# Mutating a minibinder against a bacterial cytoplasmic protein

The target was a bacterial cytoplasmic protein: MSNNDIMRGFRYALDIKDSEMVEAFKISGYELTVEDLKNFLKKDSEEGQVKCNDRIMTLFLDGFITLKRGKKEPKEGEVKKPEKKLTNNMILKKMQISLNLRSDDMLKIFKAAGLELSNSELSALFRNKSHKNYMECGDKFMRNFLKGLTITYRG

The starting binder was: GLESLGDYESYEELVEALYYEIISMLENGASEEEIEKALDAYYLARIESGEDYEEWDEEIERKLQ

This is the structural model for those sequences.
């Protein structure tokens, strides 16, 4: 799955309005028109699709977190890290934060899509890549999460 | 949620306690099984808190390497 596919699926599941998406980008300091946004939301088969790279996806998700949760003060001693590649596991974490989903909510969302996870499997999805029991959020996990969100929120 | 708050007043306090426990375990050579159980508790607690702990996650990762 591309970031375009994930963004389009997330928007659909939550029925996010174009104005909300533009506002999320604006909060992150990225100005775009509704036309620019529609080009990100195009399917791969549609003419004029613009690639949603990791930077664009990060700007959207971080802005959406702020839009839904409000701005947070940095924790004391917190240091900004250099930008790193955006993994699907990081996308999953940001979606979870933006929607204030707890562990039982996450398990129910996956179960709604037909994917039953144990507590250890859920924990493994939220671990860092270097850990022995890290579970990569592959395309199957991401598709099932977006499907489960759709069932849960549009139902 | 699935993770009990126990004697802590918030999930943020629980996450902090688990973070420092894990760091101590890693520095003192705790068994792999003990570290794994603590990591499960940590990641579930941070899900319950609804906050991002990227810097603490990265420190744990550094010490695991």
């Amino acid at each position: 799955m591309s970031n375009n596919d994930i963004m389009r699926g997330f928007r659909y599941a939550l029925d996010i309005k174009d104005s909300e998406m533009v506002e999320a980008f604006k909060i992150s300091g990225y100005e775009l028109t509704v036309e620019d946004l529609k080009n990100f939301l195009k399917k791969d088969s549609e003419e004029g699709q613009v690639k949603c790279n990791d930077r664009i996806m990060t700007l959207f998700l971080d802005g959406f977190i702020t839009l839904k949760r409000g701005k947070k003060e940095p924790k004391e001693g917190e240091v900004k890290k250099p930008e790193k590649k955006l993994t699907n596991n990081m996308i999953l974490k940001k979606m979870q934060i933006s929607l204030n989903l707890r562990s039982d909510d996450m398990l129910k969302i996956f179960k709604a899509a037909g994917l039953e996870l144990s507590n250890s499997e859920l924990s493994a999805l939220f671990r860092n890549k270097s850990h022995k029991n890290y579970m990569e959020c592959g395309d199957k996990f991401m598709r099932n999460f977006l499907k489960g969100l759709t069932i849960t929120y549009r139902g | 949620g699935l993770e009990s708050l126990g004697d802590y007043e918030s999930y943020e306090e629980l996450v902090e306690a688990l973070y420092y426990e894990i760091i101590s375990m890693l520095e003192n050579g705790a068994s792999e099984e003990e570290i794994e159980k603590a990591l499960d508790a940590y990641y579930l607690a941070r899900i319950e808190s609804g906050e991002d702990y990227e810097e603490w996650d990265e420190e744990i990762e550094r010490k695991l390497q």

All structures and effects on binding described here were computed from models of the complex, and none was measured.

## Helices 2 and 3 and the loops

The first mutant changed the binder's aspartate 40 to glutamate in helix 2 and aspartate 57 to glutamate in helix 3. Neither aspartate had assignable contacts, because the starting design could not be placed reliably on the target. The mutant was predicted to bind more weakly, so the start remained the current lead. Both side chains had grown longer without changing charge, but the placement was still too uncertain to explain the loss.

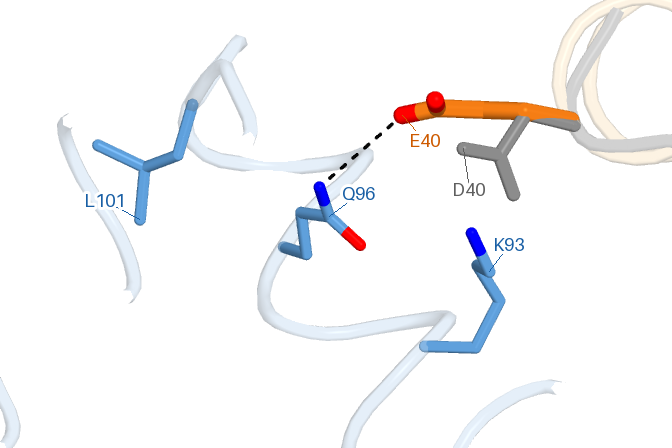
Aspartate 40 to glutamate, with the old binder laid onto the new pose, the old side chain gray, the new one orange and target Lys93, Gln96 and Leu101 blue. Dashes in these pictures mark polar contacts in a single prediction; the text follows the consensus of the predictions, so the two can differ.

Next came glutamine 65 to histidine, at the binder's C-terminus, where no target partner was known. The mutation was predicted to be neutral and was not kept. The binding mode remained unresolved.

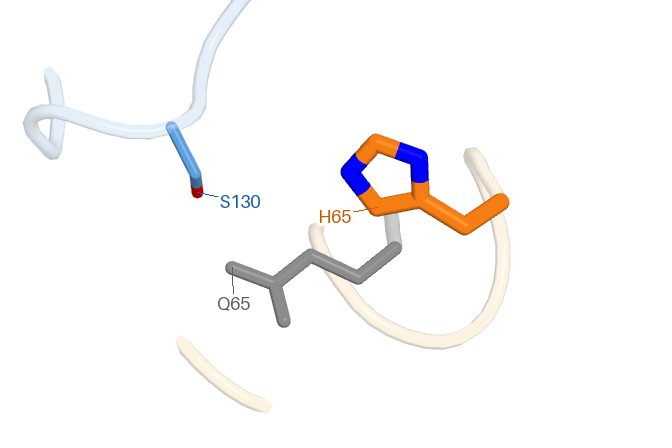
Glutamine 65 to histidine, beside target Ser130.

Aspartate 40 to glutamine removed a negative charge from helix 2, at a position whose contacts were still undefined. This was predicted to be deleterious. The charge may have mattered, but no dependable model showed how.

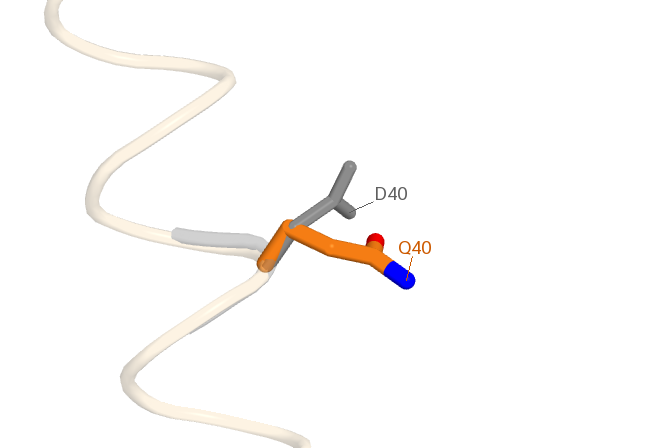
Aspartate 40 to glutamine, with the old binder superimposed on the new pose.

Serine 4 to aspartate added a charge to the N-terminal loop, where the serine had no established partner. Predicted binding was about the same. The extra acid did not settle the binder onto the target, and it was dropped.

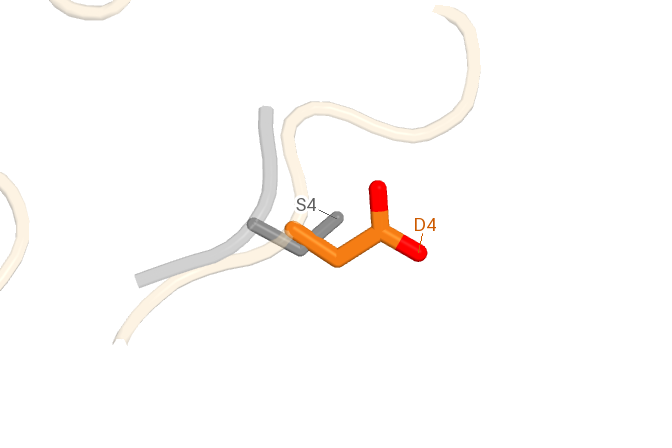
Serine 4 to aspartate, with no target residue near enough to draw.

A double mutant combined glutamate 51 to alanine, in the loop after helix 2, with aspartate 57 to glutamate. What either original acid touched was unknown. The pair was predicted to be neutral and was set aside, its position on the target still in doubt.

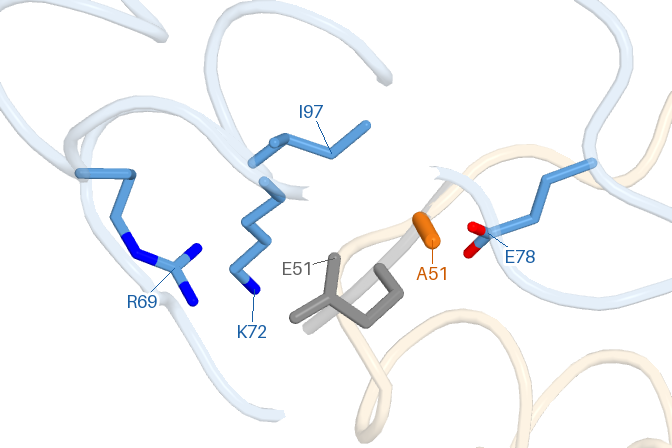
Glutamate 51 to alanine, with target Arg69, Lys72, Glu78 and Ile97.

Arginine 46 to tyrosine, in helix 2, and aspartate 57 to serine replaced charged residues of undetermined contacts with uncharged ones. Weaker binding was predicted. Without a reliable complex or the single mutants, the loss could not be traced to either mutation.

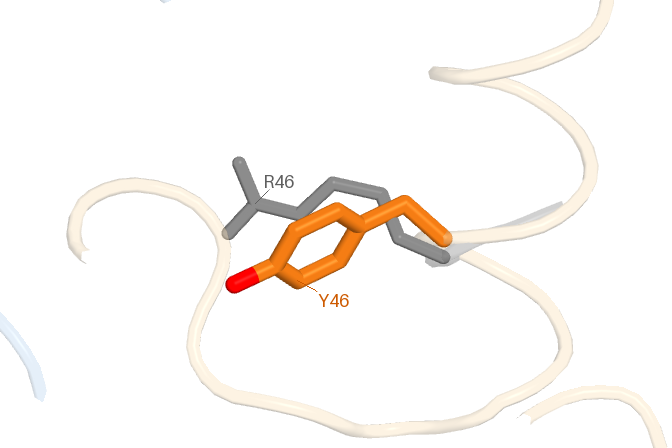
Arginine 46 to tyrosine, with the old binder overlaid on the new pose.

At the end of helix 3, leucine 64 to tryptophan enlarged a hydrophobic side chain that had no known target partner. Predicted binding hardly moved. The large ring brought no well-defined interface, and the starting design was still the current lead.

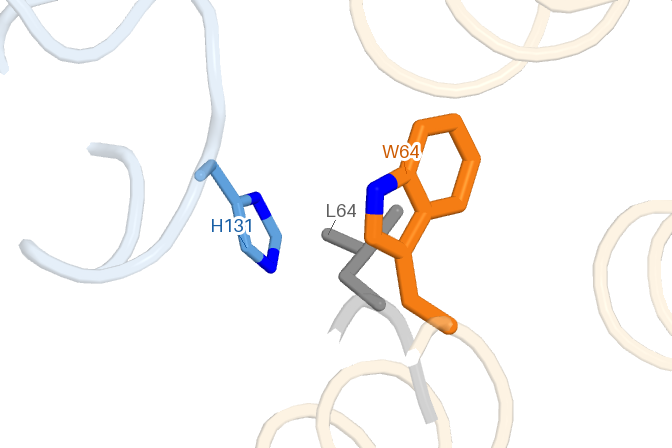
Leucine 64 to tryptophan, beside target His131.

## The middle and end of helix 2

Glutamate 48 to aspartate shortened an acid near the end of helix 2 by one methylene group. The glutamate's contacts could not be assigned. This mutant was predicted to bind far more tightly and became the current lead. The binder now took up a well-defined position, with Asp48 hydrogen-bonded to the backbone and side chain of target Ser103. Aspartate is well suited to engaging a backbone amide and a neighboring hydroxyl together. Since the charge was unchanged, its shorter reach and lower flexibility probably made the difference.

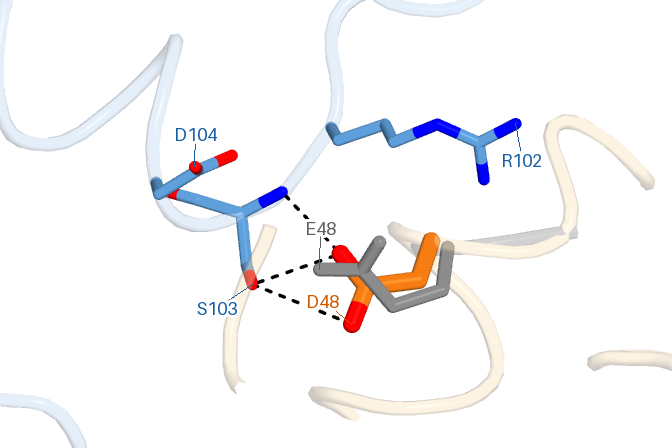
Glutamate 48 to aspartate, with target Arg102, Ser103 and Asp104.

On this background, aspartate 7 to asparagine was paired with aspartate 40 to glutamine. The binder's Asp7, in a loop, made no lasting target contact. Its Asp40 hydrogen-bonded to target Ser120 and Ser123, rested against Ser120 and formed a salt bridge with Arg127. The pair was predicted to be strongly deleterious, and the binding mode became uncertain again. Disruption of the Asp40 network seemed the likelier cause, as Gln40 alone had also fared poorly in the starting design, although a contribution from Asn7 could not be excluded.

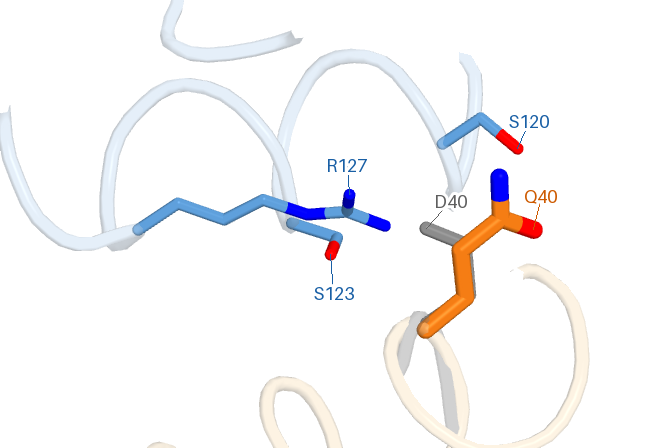
Aspartate 40 to glutamine, with the mutant laid onto the earlier design's pose beside target Ser120, Ser123 and Arg127.

Isoleucine 47 to asparagine altered a helix 2 residue that nestled among target Gln96, Arg102, Ser103, Leu122 and Phe126, its backbone hydrogen-bonded to Gln96. Much weaker binding was predicted. No trustworthy contacts could be read from the mutant, but a polar amide was presumably a poor partner for the target's leucine and phenylalanine.

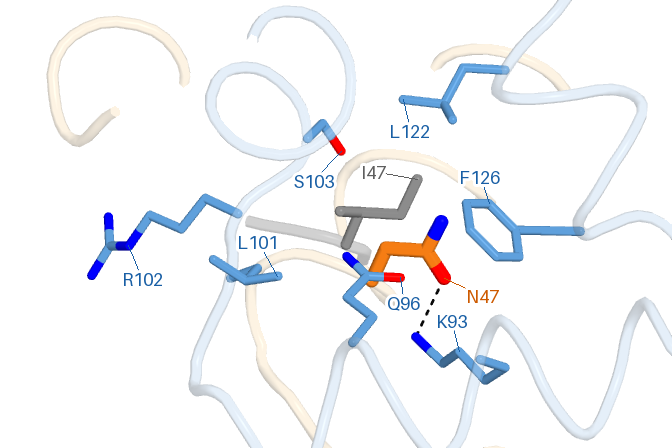
Isoleucine 47 to asparagine, among target residues including Gln96, Arg102, Leu122 and Phe126.

One helical turn earlier, leucine 44 to alanine trimmed a side chain that lay against target Asn119 and Leu122. The mutation was predicted to be highly deleterious, and the binder lost its defined placement. A methyl group was probably too short to cover the same surface.

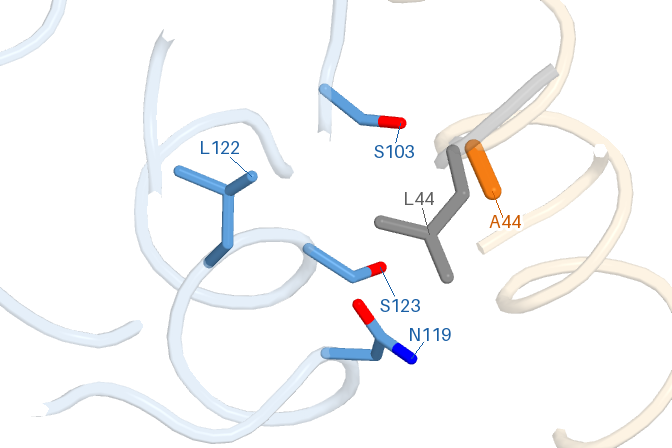
Leucine 44 to alanine, with target Ser103, Asn119, Leu122 and Ser123.

Leucine 44 to valine and isoleucine 47 to glutamine were then combined, changing neighbors that both touched target Leu122. The mutant was predicted to bind far more weakly, so the current lead still carried only the Asp48 mutation. The new contacts were indeterminate and the effects inseparable, but the result fitted a need for bulky nonpolar side chains on this face.

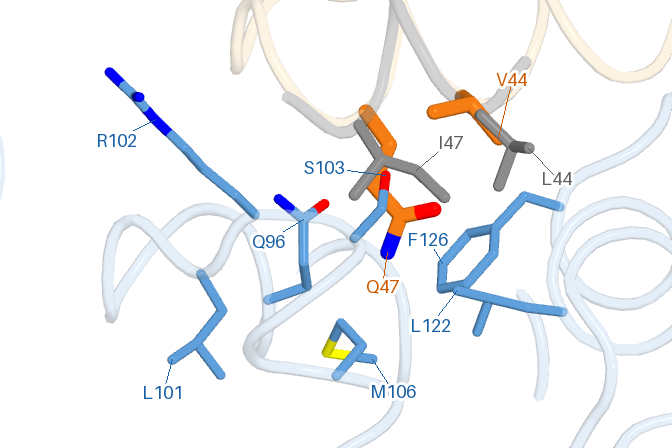
Isoleucine 47 to glutamine and leucine 44 to valine, with target residues including Gln96, Met106, Leu122 and Phe126.

## Helices 1 and 2 and the loop to helix 3

Leucine 26 to isoleucine changed a helix 1 residue that had no persistent contact with the target. It was predicted to be beneficial and was carried into the current lead. Ile26 made no steady contact either, but the interface shifted elsewhere. The backbone of binder Glu36 gained a hydrogen bond to target Arg127, and binder Glu51 settled against target Lys72. Binder Glu61 moved its hydrogen bond from target Ser130 to His131, against which binder Leu39 no longer packed. The effect was presumably indirect, perhaps through altered packing between the binder's helices.

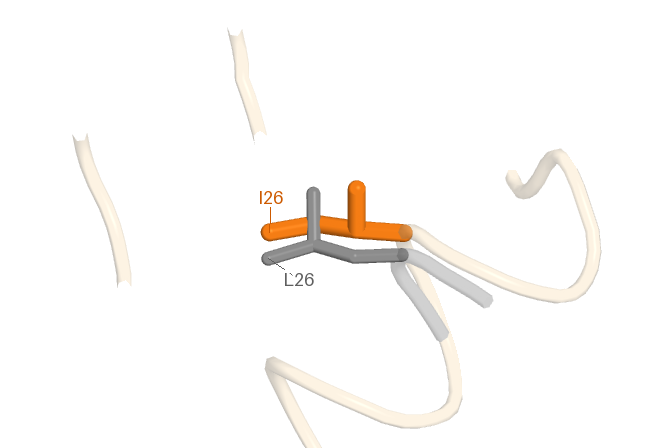
Leucine 26 to isoleucine, with no target residue close enough to show.

The next mutant joined aspartate 40 to asparagine with glycine 50 to threonine. Binder Asp40 held target Ser120, Ser123 and Arg127, whereas Gly50, in the loop, only grazed target Arg69, Gln96 and Ile97. Predicted binding was far weaker. Asn40 hydrogen-bonded to the aspartate's partners but lacked the salt bridge and the packing against the serines. Thr50 hydrogen-bonded to target Arg69 and Asn100 and leaned on the latter. Meanwhile, binder Glu36 lost hydrogen bonds to target Arg127 and His131, and binder Glu51 stopped packing against target Lys72. The missing charge was a plausible cause, though replacing a flexible glycine may also have strained the loop.

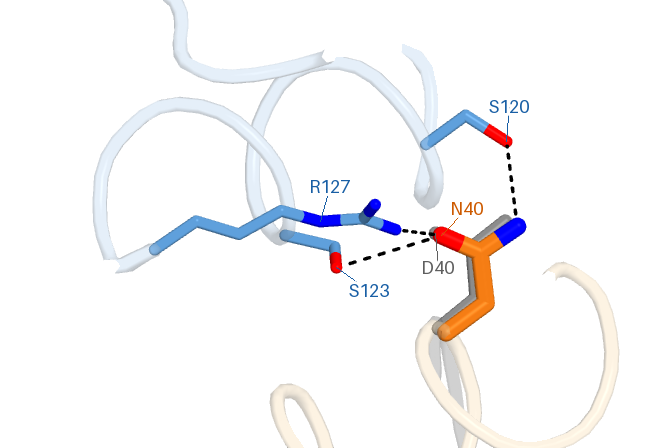
Aspartate 40 to asparagine, with target Ser120, Ser123 and Arg127.

Isoleucine 47 to glycine removed the side chain lodged among target Gln96, Arg102, Ser103, Leu122 and Phe126. This was predicted to be strongly deleterious. Gly47 merely brushed the site and no longer reached Leu122 or Phe126. The binder's Glu36, Tyr43 and Asp48 lost hydrogen bonds, and new packing of its Leu2 against target Ser103, Asp104 and Leu107 did not compensate. Ile47 thus appeared to be a hydrophobic anchor, although glycine may also have destabilized the helix.

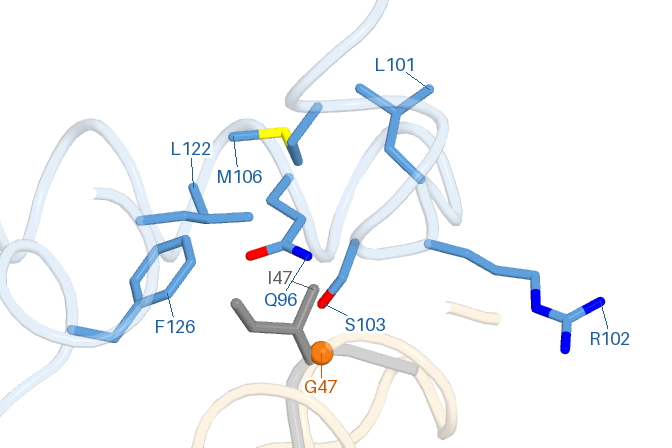
Isoleucine 47 to glycine, with target residues including Gln96, Leu101, Leu122 and Phe126.

Glutamate 51 to tryptophan replaced a loop residue that lay against target Lys72 and formed a salt bridge with it. The mutation was predicted to be neutral and was not retained. The ring packed against target Arg69 and Lys72, binder Asp52 came to rest on target Lys93, and binder Glu36 lost its backbone hydrogen bond to target Arg127. Aromatic rings can lie along basic side chains, so the added packing may have offset the lost polar interactions.

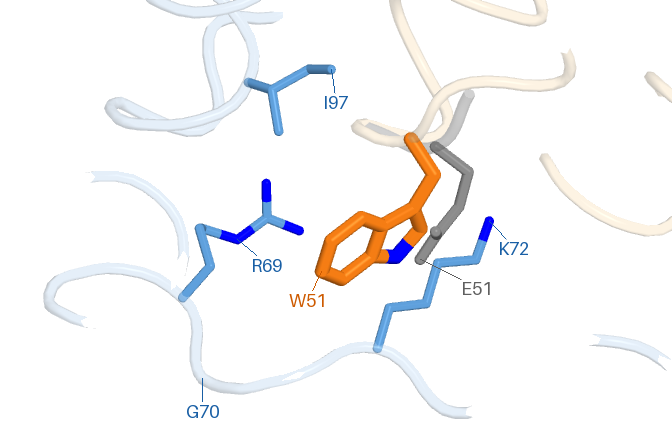
Glutamate 51 to tryptophan, with target Arg69, Gly70, Lys72 and Ile97.

Tyrosine 11 to proline, in helix 1, was tested with arginine 46 to serine, in helix 2. Tyr11 made only glancing contact with target Arg102, and Arg46 sat near the likewise positive target Lys93. The double mutant was predicted to bind much more tightly and became the current lead. Neither new residue touched the target consistently, but binder Asp52 now packed against Lys93. Removing the arginine may have relieved charge repulsion, and proline may have suited the beginning of helix 1. Neither mutation was tested alone, so the credit belonged to the pair.

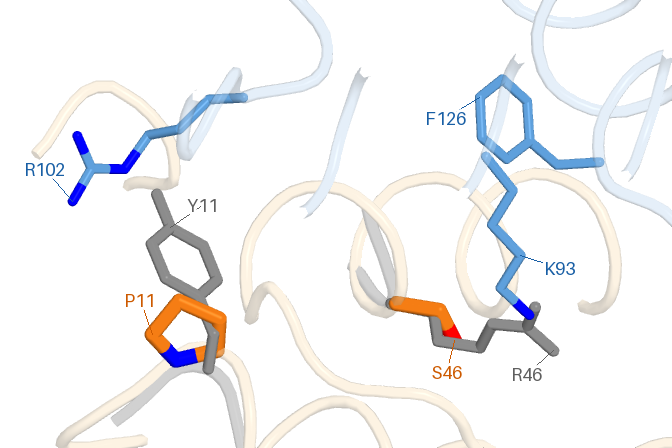
Arginine 46 to serine and tyrosine 11 to proline, with target Lys93, Arg102 and Phe126.

Glutamate 34 to isoleucine put a hydrophobic residue at a helix 2 position with no stable target contact. Predicted binding was essentially unchanged, and the current lead was kept. Ile34 did not engage the target either, which probably explained the indifference.

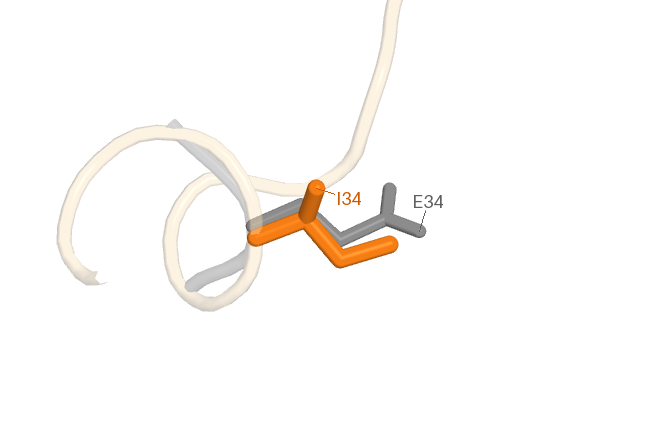
Glutamate 34 to isoleucine, with no target residue within drawing distance.

## The interface as a whole

The best design carried tyrosine 11 to proline, leucine 26 to isoleucine, arginine 46 to serine and glutamate 48 to aspartate. It had a confidently modelled interface and was predicted to bind far more tightly than the start.

Its sequence was: GLESLGDYESPEELVEALYYEIISMIENGASEEEIEKALDAYYLASIDSGEDYEEWDEEIERKLQ

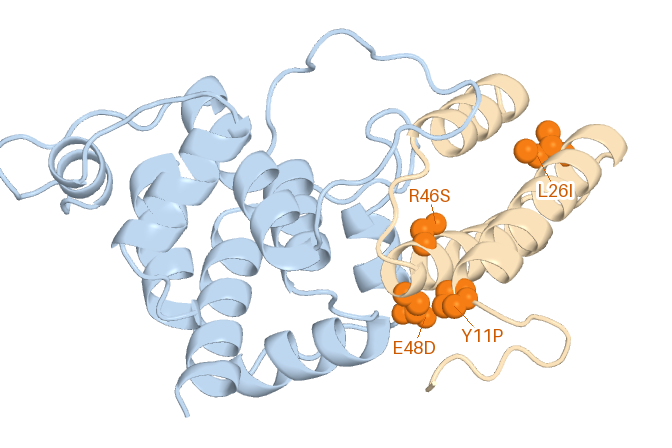
The final complex, with the target pale blue, the binder pale orange and the side chains that differ from the start as orange spheres.

The predictions favored an interface carried by binder helix 2, with bulky aliphatic residues flanked by short acids. Leu44 and Ile47 together covered the target surface around Leu122 and Phe126. On one side, Asp48 hydrogen-bonded to target Ser103 and was much preferred to glutamate. On the other, Asp40 engaged target Ser120, Ser123 and Arg127. The binder's Tyr43, which lay against target Ser123, Phe126 and Arg127, and Leu39, against Arg127, extended this face but were never varied.

Around that center, the modelled binder met a basic target surface with acids. Its Glu32 paired with target Lys132, Glu36 with Arg127, Glu51 with Lys72, Asp52 with Lys93, Glu54 with Lys84, and Glu58 with Lys81 and Lys84. Of these acids only Glu51 was mutated, and it tolerated tryptophan. Away from direct contact, the predictions preferred Ile26 and the combination of Pro11 with Ser46.

The predictions disfavored shrinking binder position 44, placing a polar residue or glycine at 47, and lengthening the acid at 48. Every mutant that replaced Asp40 was also predicted to bind more weakly. More tentatively, the models favored keeping positive charge on the binder away from target Lys93.